# Nanobody substitutions against a bacterial ubiquitin Mut7-C domain-containing protein

Target sequence: MHLCLPYLKEVWMQVTVKLHASLRPYGRSDSNDGLFSLEMVEKATLREVIRELGIPPEKVRMILLNGRGVDSDSILSNGDRIALFPPEMAFNMYVAISFRRDLNH

Starting nanobody, numbered sequentially along the chain: QVQLQESGGGLVQPGGSLRLSCAASGFTFSKAPMRWYRQAPGEEREFVAFINDGGDVTNYADSVKGRFTISRDNGKNTLYLQMNSLKPEDTAVYFCVATLSSGKSSWGQGTQVTVSS

Folding the sequences together gives this model.
């Protein structure tokens, strides 16, 4: 048996994605305020999520993973919450990031 | 039952054009963002193009910008990829991909595009 048969060894996970502002059209129009679930292969990275959603990487200014600012190389786990922010939200995000980080402690 | 069926592939000379179609059924097509991916032998699947459910937002891989155009007809439940100025490196199986309301991606069977002199 060859372990190179991808469909035999894939483990899937669910993540939750929140798209903000100009990123909203990359999700489903029937989503709840830009919030939707996405199925990914286990250990997928945030870069892979952005690619899966068809979002040009330059349109993503900031990424929150479970309320913490991270880069796109971060590896995901089942149940992770991802928020993607475009450049036009930069100064509004400063306050939001501080608030979210305080709530996580 | 979700179905995605690609068609329009074939053999074409460099510089030629092809138009791929993807017929969709079994889900609400007009509410699903759609993508084209491709896979050459021995390589990973590669993003080609994206179109949102309304058809007003698109995105392309750098390698195809200016040559390929993604479009959709929500009245016909059909996704399209117009491929112009084809090059040998465009040779691949092309897949239609839908993001379902469950969060799952549904993949078509693929259609072969071969660009060769």

Nothing here was measured; all structures and effects on binding are model predictions.

## D53R/S101D/G103N

D53R/S101D/G103N probably makes a much worse binder, and the starting sequence remains the reference. In the reference, binder Asp53 hydrogen-bonds to target Ser29, binder Ser101 grazes target Arg28, and binder Gly103 pairs backbone to backbone with target Glu39. The new design cannot be placed reliably on the target, and no single substitution can be blamed.

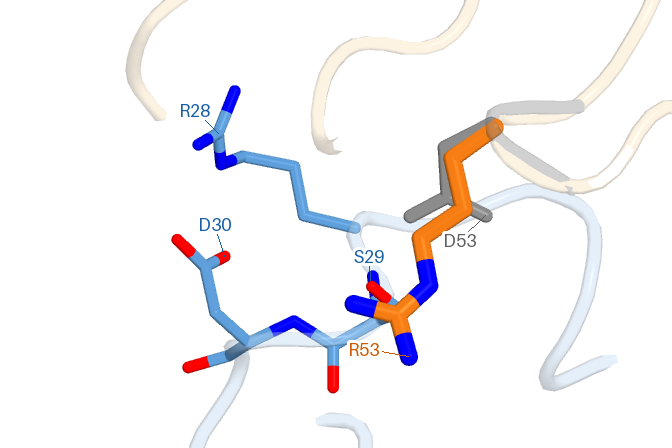
D53R overlaid on the reference pose, with the old side chain gray, the new one orange, and target Arg28, Ser29 and Asp30 blue. Throughout, dashed lines are the polar contacts of just the one model drawn; the discussion ignores those that don't recur across predictions.

## F50L

F50L is expected to weaken the complex and is dropped. In the binder's CDR2, Phe50 rests against target Tyr26, Leu53 and Gly54, whereas leucine contacts Pro25 and Tyr26. Polar contacts gained elsewhere do not compensate, suggesting that the broad ring covers this patch better.

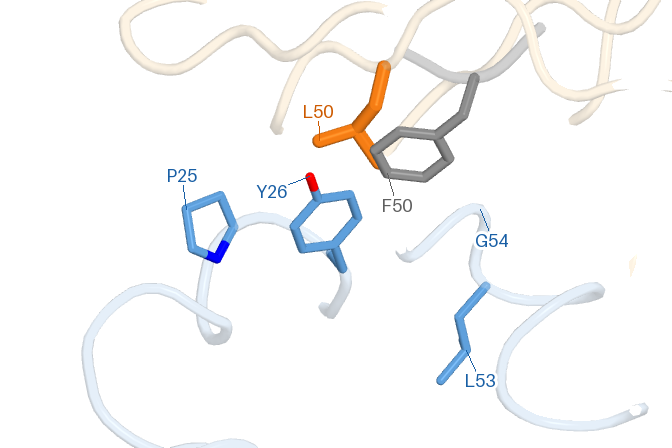
F50L beside target Pro25, Tyr26, Leu53 and Gly54.

## G103S

According to the model, G103S likely diminishes binding greatly. Binder Gly103, in CDR3, hydrogen-bonds to the backbone of Glu39 in a target strand, but the serine design has no dependable pose. Glycine may allow a loop shape that a side chain disfavors, and it stays.

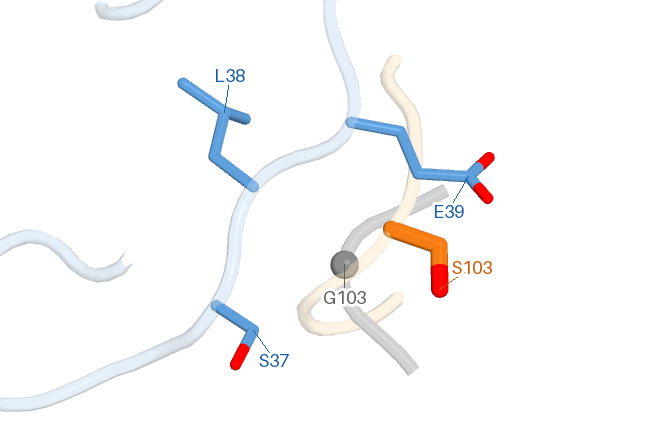
G103S beside target Ser37, Leu38 and Glu39.

## R35Q

With R35Q, predicted binding strengthens, and this design becomes the reference. Binder Arg35 lies against target Glu52, forming a salt bridge and a hydrogen bond to its backbone. Glutamine keeps only the hydrogen bond. The salt bridge thus appears dispensable, and a shorter, neutral donor may cost less to order and desolvate.

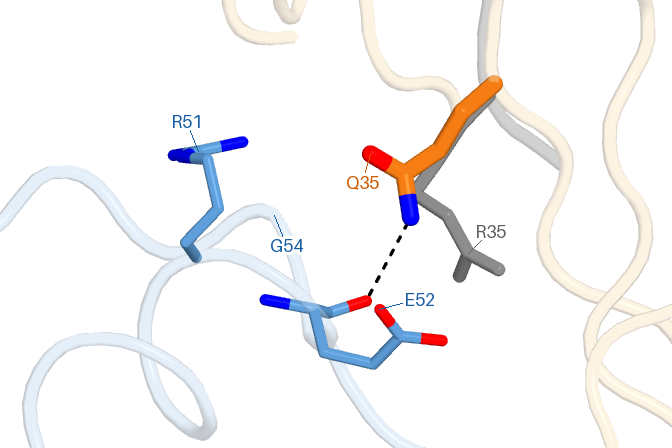
R35Q beside target Arg51, Glu52 and Gly54.

## T99M/S101A/S102V

T99M/S101A/S102V is probably a far worse binder and is discarded. The nanobody adopts a different pose, in which its Met99 meets target Glu52, its Ala101 meets target Trp12 and Glu39, and its Val102 nestles among target residues including Leu38, Met40 and Val49. The bond from the binder's residue 99 backbone to target Arg28 is lost, and the new packing apparently cannot replace the original arrangement.

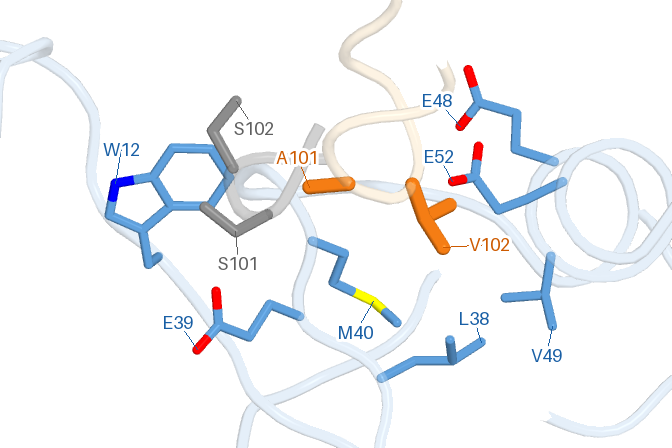
S102V and S101A near target Trp12, Leu38, Glu39 and Met40, with the old binder overlaid on the new pose.

## S105E

S105E is expected to weaken the complex severely and is not kept. Binder Ser105 hydrogen-bonds to target Glu52, and no reliable complex emerges with glutamate. Repulsion between neighboring carboxylates is a plausible cause.

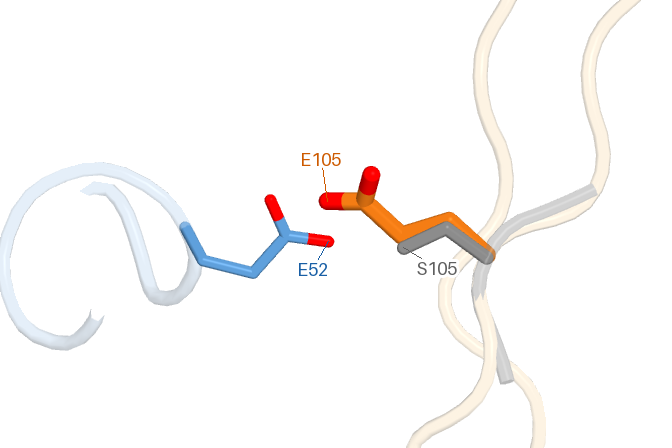
S105E overlaid on the reference pose near target Glu52.

## K31S/D53T/L100M

The model indicates that K31S/D53T/L100M likely enhances binding, and all three join R35Q in the reference. Binder Ser31 exchanges lysine's contacts with target Arg28 and Asp30 for a backbone-to-backbone bond with Ser29. Binder Thr53 still touches that serine, without aspartate's hydrogen bonds. Binder Met100, like leucine, only brushes target Arg28, while binder Pro33 gains contact with target Gly27. CDR1 may fit this target loop more closely, although no substitution can be credited individually.

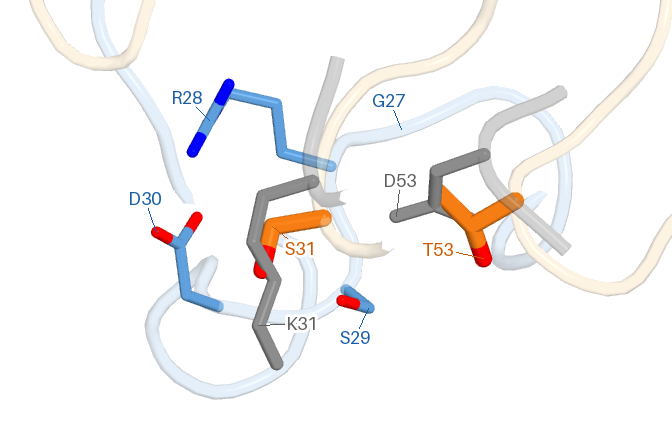
K31S and D53T beside target Gly27, Arg28, Ser29 and Asp30.

## Q35R/F50L/N52V

When Q35R/F50L/N52V is applied, predicted binding weakens sharply, so the reference stands. Binder Arg35 restores the salt bridge to target Glu52, and binder Val52 keeps asparagine's contact with target Pro25. However, binder Leu50 misses target Leu53, and binder Val57 loses target Pro25. The result agrees with the separate preferences for Gln35 and Phe50 but leaves the effect of N52V unresolved.

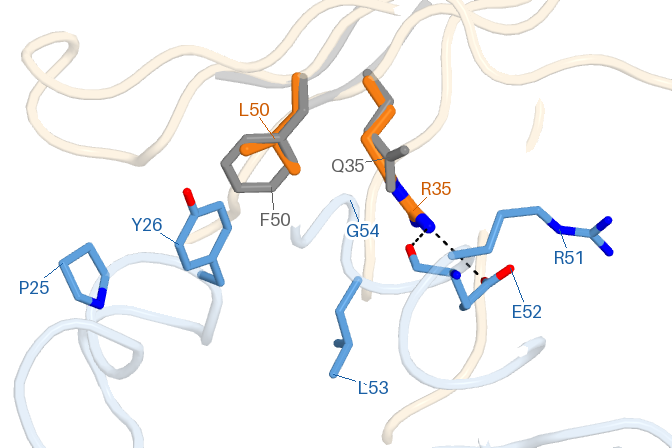
F50L and Q35R near target Tyr26, Glu52, Leu53 and Gly54.

## S101D

S101D probably yields a much poorer binder and is set aside. Binder Ser101 lightly touches target Arg28 and Asp30, while the aspartate design finds no convincing placement. Repulsion from Asp30, or the cost of desolvating a charge, may outweigh any attraction to Arg28.

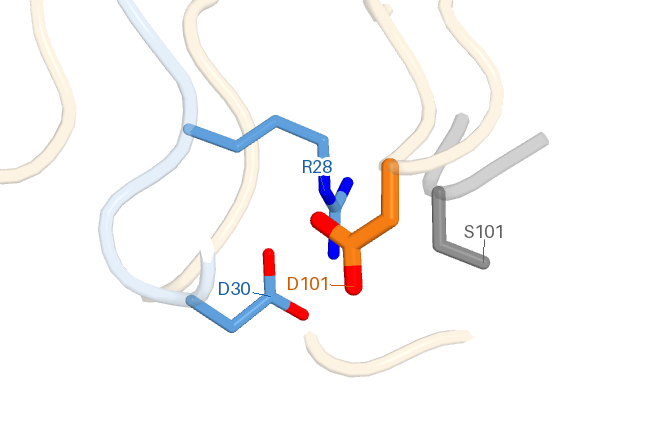
S101D overlaid on the reference pose near target Arg28 and Asp30.

## K104Y

K104Y is expected to weaken the complex greatly, so lysine stays. Binder Lys104 only skims target Glu39 in the reference, yet tyrosine leaves the pose uncertain. So slight a contact explains little, though longer-range charge attraction may matter.

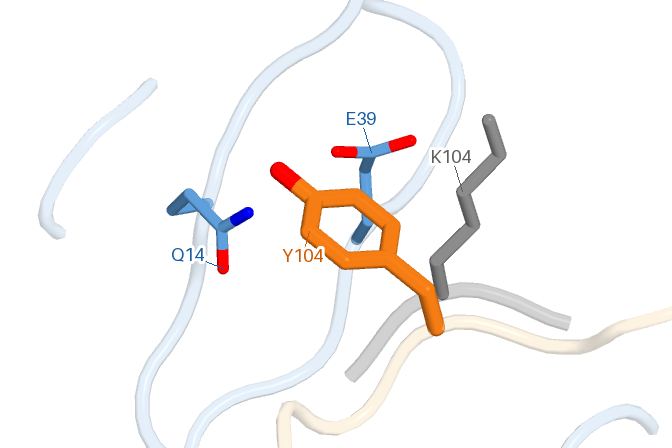
K104Y overlaid on the reference pose near target Gln14 and Glu39.

## T99Q/M100L/G103S

By the model's estimate, T99Q/M100L/G103S likely diminishes binding severely, and it is dropped. In the reference, the backbones of binder Thr99 and Gly103 bond to target Arg28 and Glu39, respectively, while binder Met100 makes little contact. The new design has no trustworthy pose. G103S, already unfavorable alone, could be sufficient to explain this.

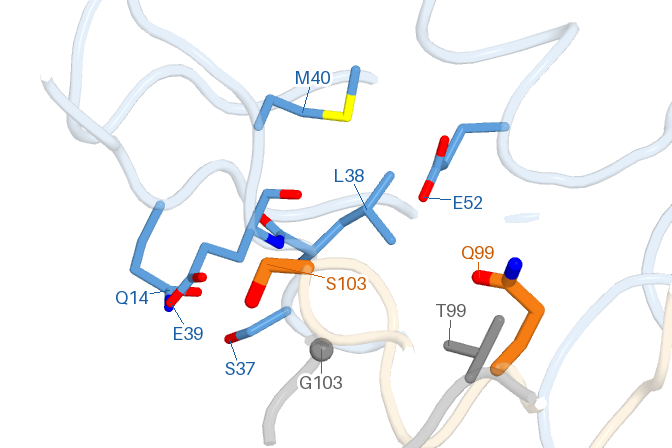
T99Q and G103S overlaid on the reference pose near target Leu38, Glu39 and Glu52.

## T99A

With T99A, modelled binding strengthens, and the substitution enters the reference. The hydrogen bond to target Arg28 comes from the binder's backbone and survives the change from threonine to alanine. Binder Ser101 now settles against that arginine, suggesting that the smaller side chain lets CDR3 sit closer.

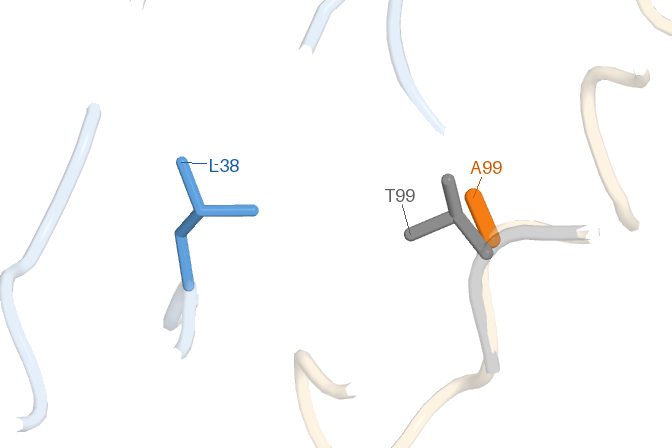
T99A beside target Leu38.

## Q35I

Q35I is probably a far worse binder and is not retained. Isoleucine's side chain cannot donate the hydrogen bond that binder Gln35 makes to the backbone of target Glu52, and no clear pose results. Since arginine also makes this bond, the position appears to need a donor.

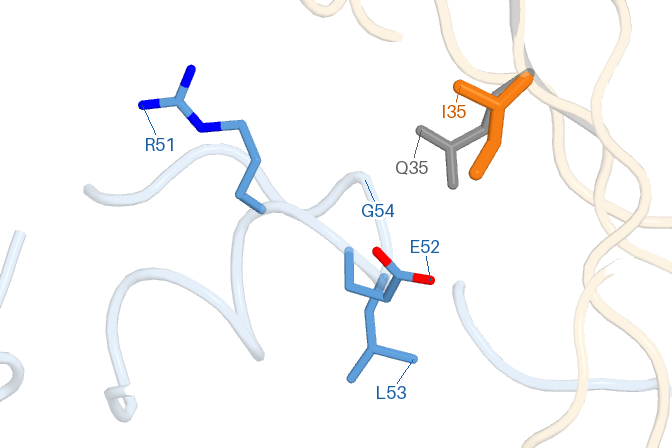
Q35I overlaid on the reference pose near target Arg51 through Gly54.

## A32K/S101N/G103R

A32K/S101N/G103R is expected to weaken the complex drastically and is discarded. It enlarges binder Ala32 and Ser101, both beside target Arg28, and binder Gly103, which pairs with target Glu39. Crowding is plausible, but without a reliable structure or separate tests the cause remains open.

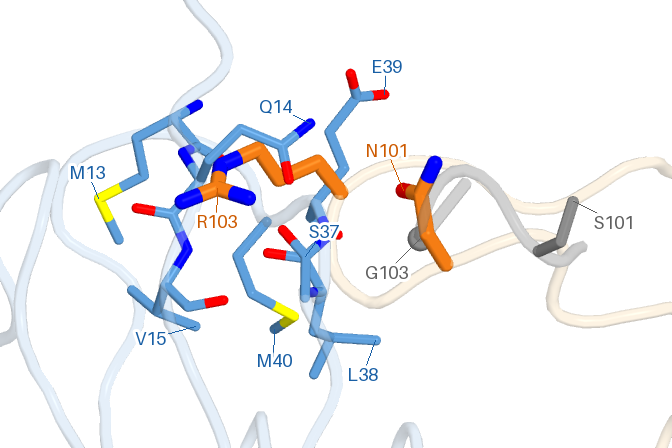
G103R and S101N overlaid on the reference pose near target Gln14, Ser37, Leu38 and Glu39.

## S101T

According to the model, S101T likely diminishes binding greatly, so serine stays. Binder Thr101 only grazes target Arg28, whose hydrogen bond shifts from the backbone of binder Ala99 to that of Met100. The methionine gains packing with target Gly27 and Arg28, but binder Phe50 loses target Leu53. An added methyl group seems enough to reseat the loop.

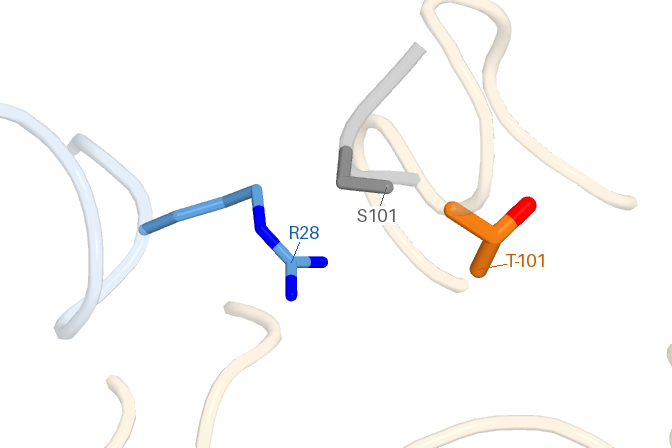
S101T near target Arg28, with the old binder overlaid on the new pose.

## G103S in the Ala99 background

When G103S is applied to the current reference, predicted binding falls steeply, and glycine is kept. Binder Ser103 preserves the backbone pairing with target Glu39 and adds hydrogen bonding and packing there. Elsewhere, target Arg28 trades binder Ala99 and Ser101 for Met100, and binder Phe50 loses target Leu53. The resemblance to S101T suggests that the local gain comes at the expense of the overall fit.

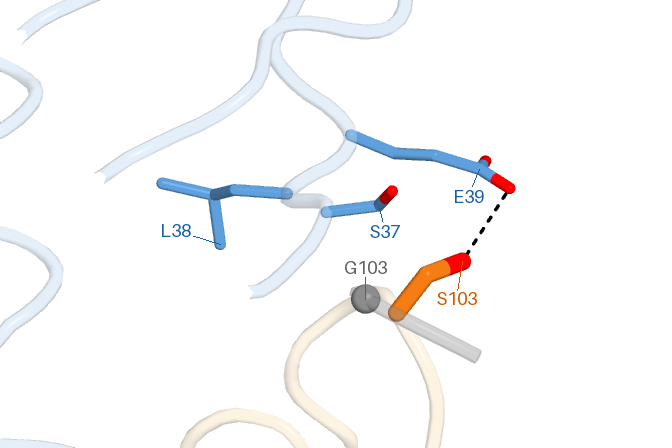
G103S with target Ser37, Leu38 and Glu39.

## S30A/P33Y/G103D

S30A/P33Y/G103D probably makes a much worse binder and is dropped. The pose changes, moving binder residue 33 from target Gly27 and Arg28 to Val41 and Glu48. Binder Asp103 lacks the backbone pairing with target Glu39, and binder Ala30 loses a faint contact with target Ser29. Either tyrosine's bulk or the loss of glycine could drive the shift.

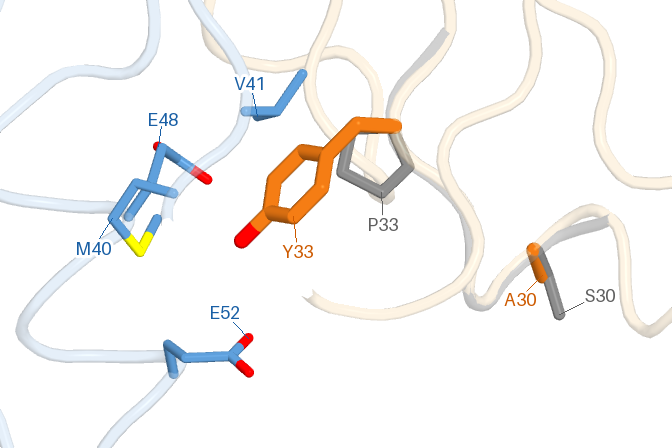
P33Y and S30A with target Met40, Val41, Glu48 and Glu52, the old binder overlaid on the new pose.

## F50P

F50P is expected to weaken the complex severely and is not adopted. The binder loses the ring that covers target Tyr26, Leu53 and Gly54, and its placement becomes uncertain. Proline also lacks a backbone NH and may distort the nanobody's own strand.

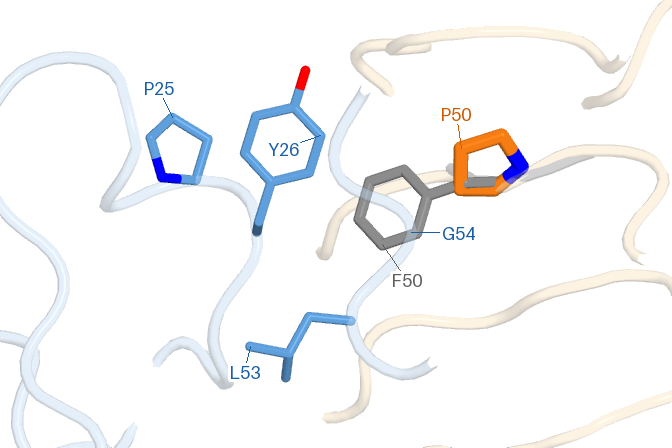
F50P overlaid on the reference pose near target Pro25, Tyr26, Leu53 and Gly54.

## N52E/T53S/S101G

The model indicates that N52E/T53S/S101G likely diminishes binding greatly, leaving the reference unchanged. Binder Asn52, Thr53 and Ser101 rest against target Pro25, Ser29 and Arg28, respectively, and the new design has no dependable pose. Adding a charge while trimming side chains may loosen the hold on this loop, but the effects cannot be separated.

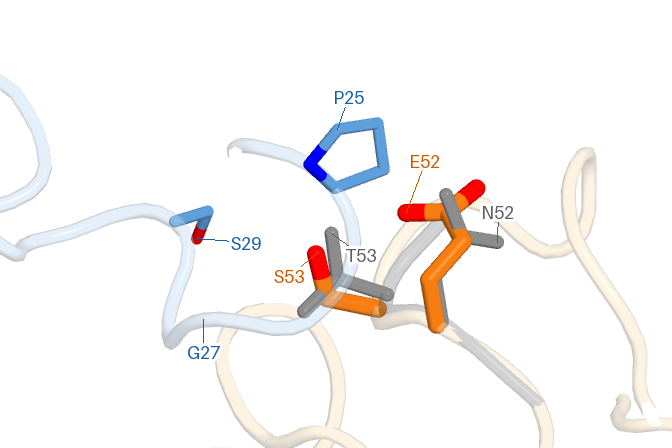
N52E and T53S overlaid on the reference pose near target Pro25, Gly27 and Ser29.

## K31S/R35Q/D53T/T99A/L100M

The best design carries K31S/R35Q/D53T/T99A/L100M. It is predicted to bind far better than the starting nanobody, and its interface is modelled with confidence.

Final sequence: QVQLQESGGGLVQPGGSLRLSCAASGFTFSSAPMQWYRQAPGEEREFVAFINTGGDVTNYADSVKGRFTISRDNGKNTLYLQMNSLKPEDTAVYFCVAAMSSGKSSWGQGTQVTVSS

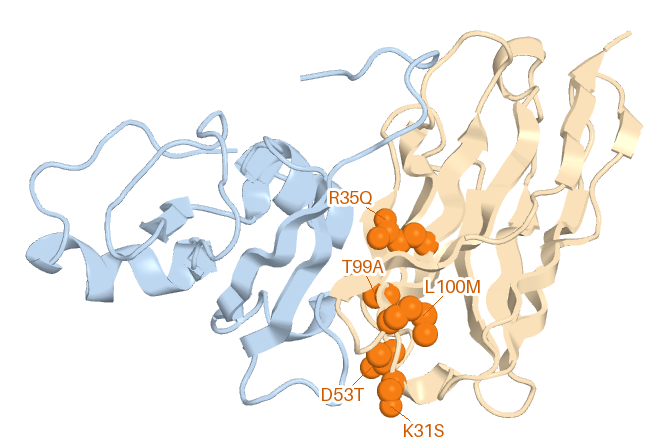
The final complex, with the target pale blue, the binder pale orange, and side chains that differ from the start as orange spheres.

## What the predictions favor

The predictions favor a binder that follows the target's Pro25–Ser29 loop closely, here through Ser31, Pro33, Asn52, Thr53 and Val57. On the patch formed by target Tyr26, Leu53 and Gly54, they prefer an aromatic Phe50 in the binder to leucine or proline. Binder position 35 appears to need a hydrogen-bond donor for the backbone of target Glu52, with neutral glutamine ahead of arginine and isoleucine strongly disfavored.

In the binder's CDR3, small residues and backbone hydrogen bonds fare best: Ala99 and Ser101 engage target Arg28, and Gly103 pairs with target Glu39. Binder Lys104 and Ser105 offer a positive charge and a hydroxyl to target Glu39 and Glu52, respectively. The predictions argue against acids at binder positions 101 and 105, branching at 101, tyrosine at 104 and replacing Gly103, even when the change adds local contacts.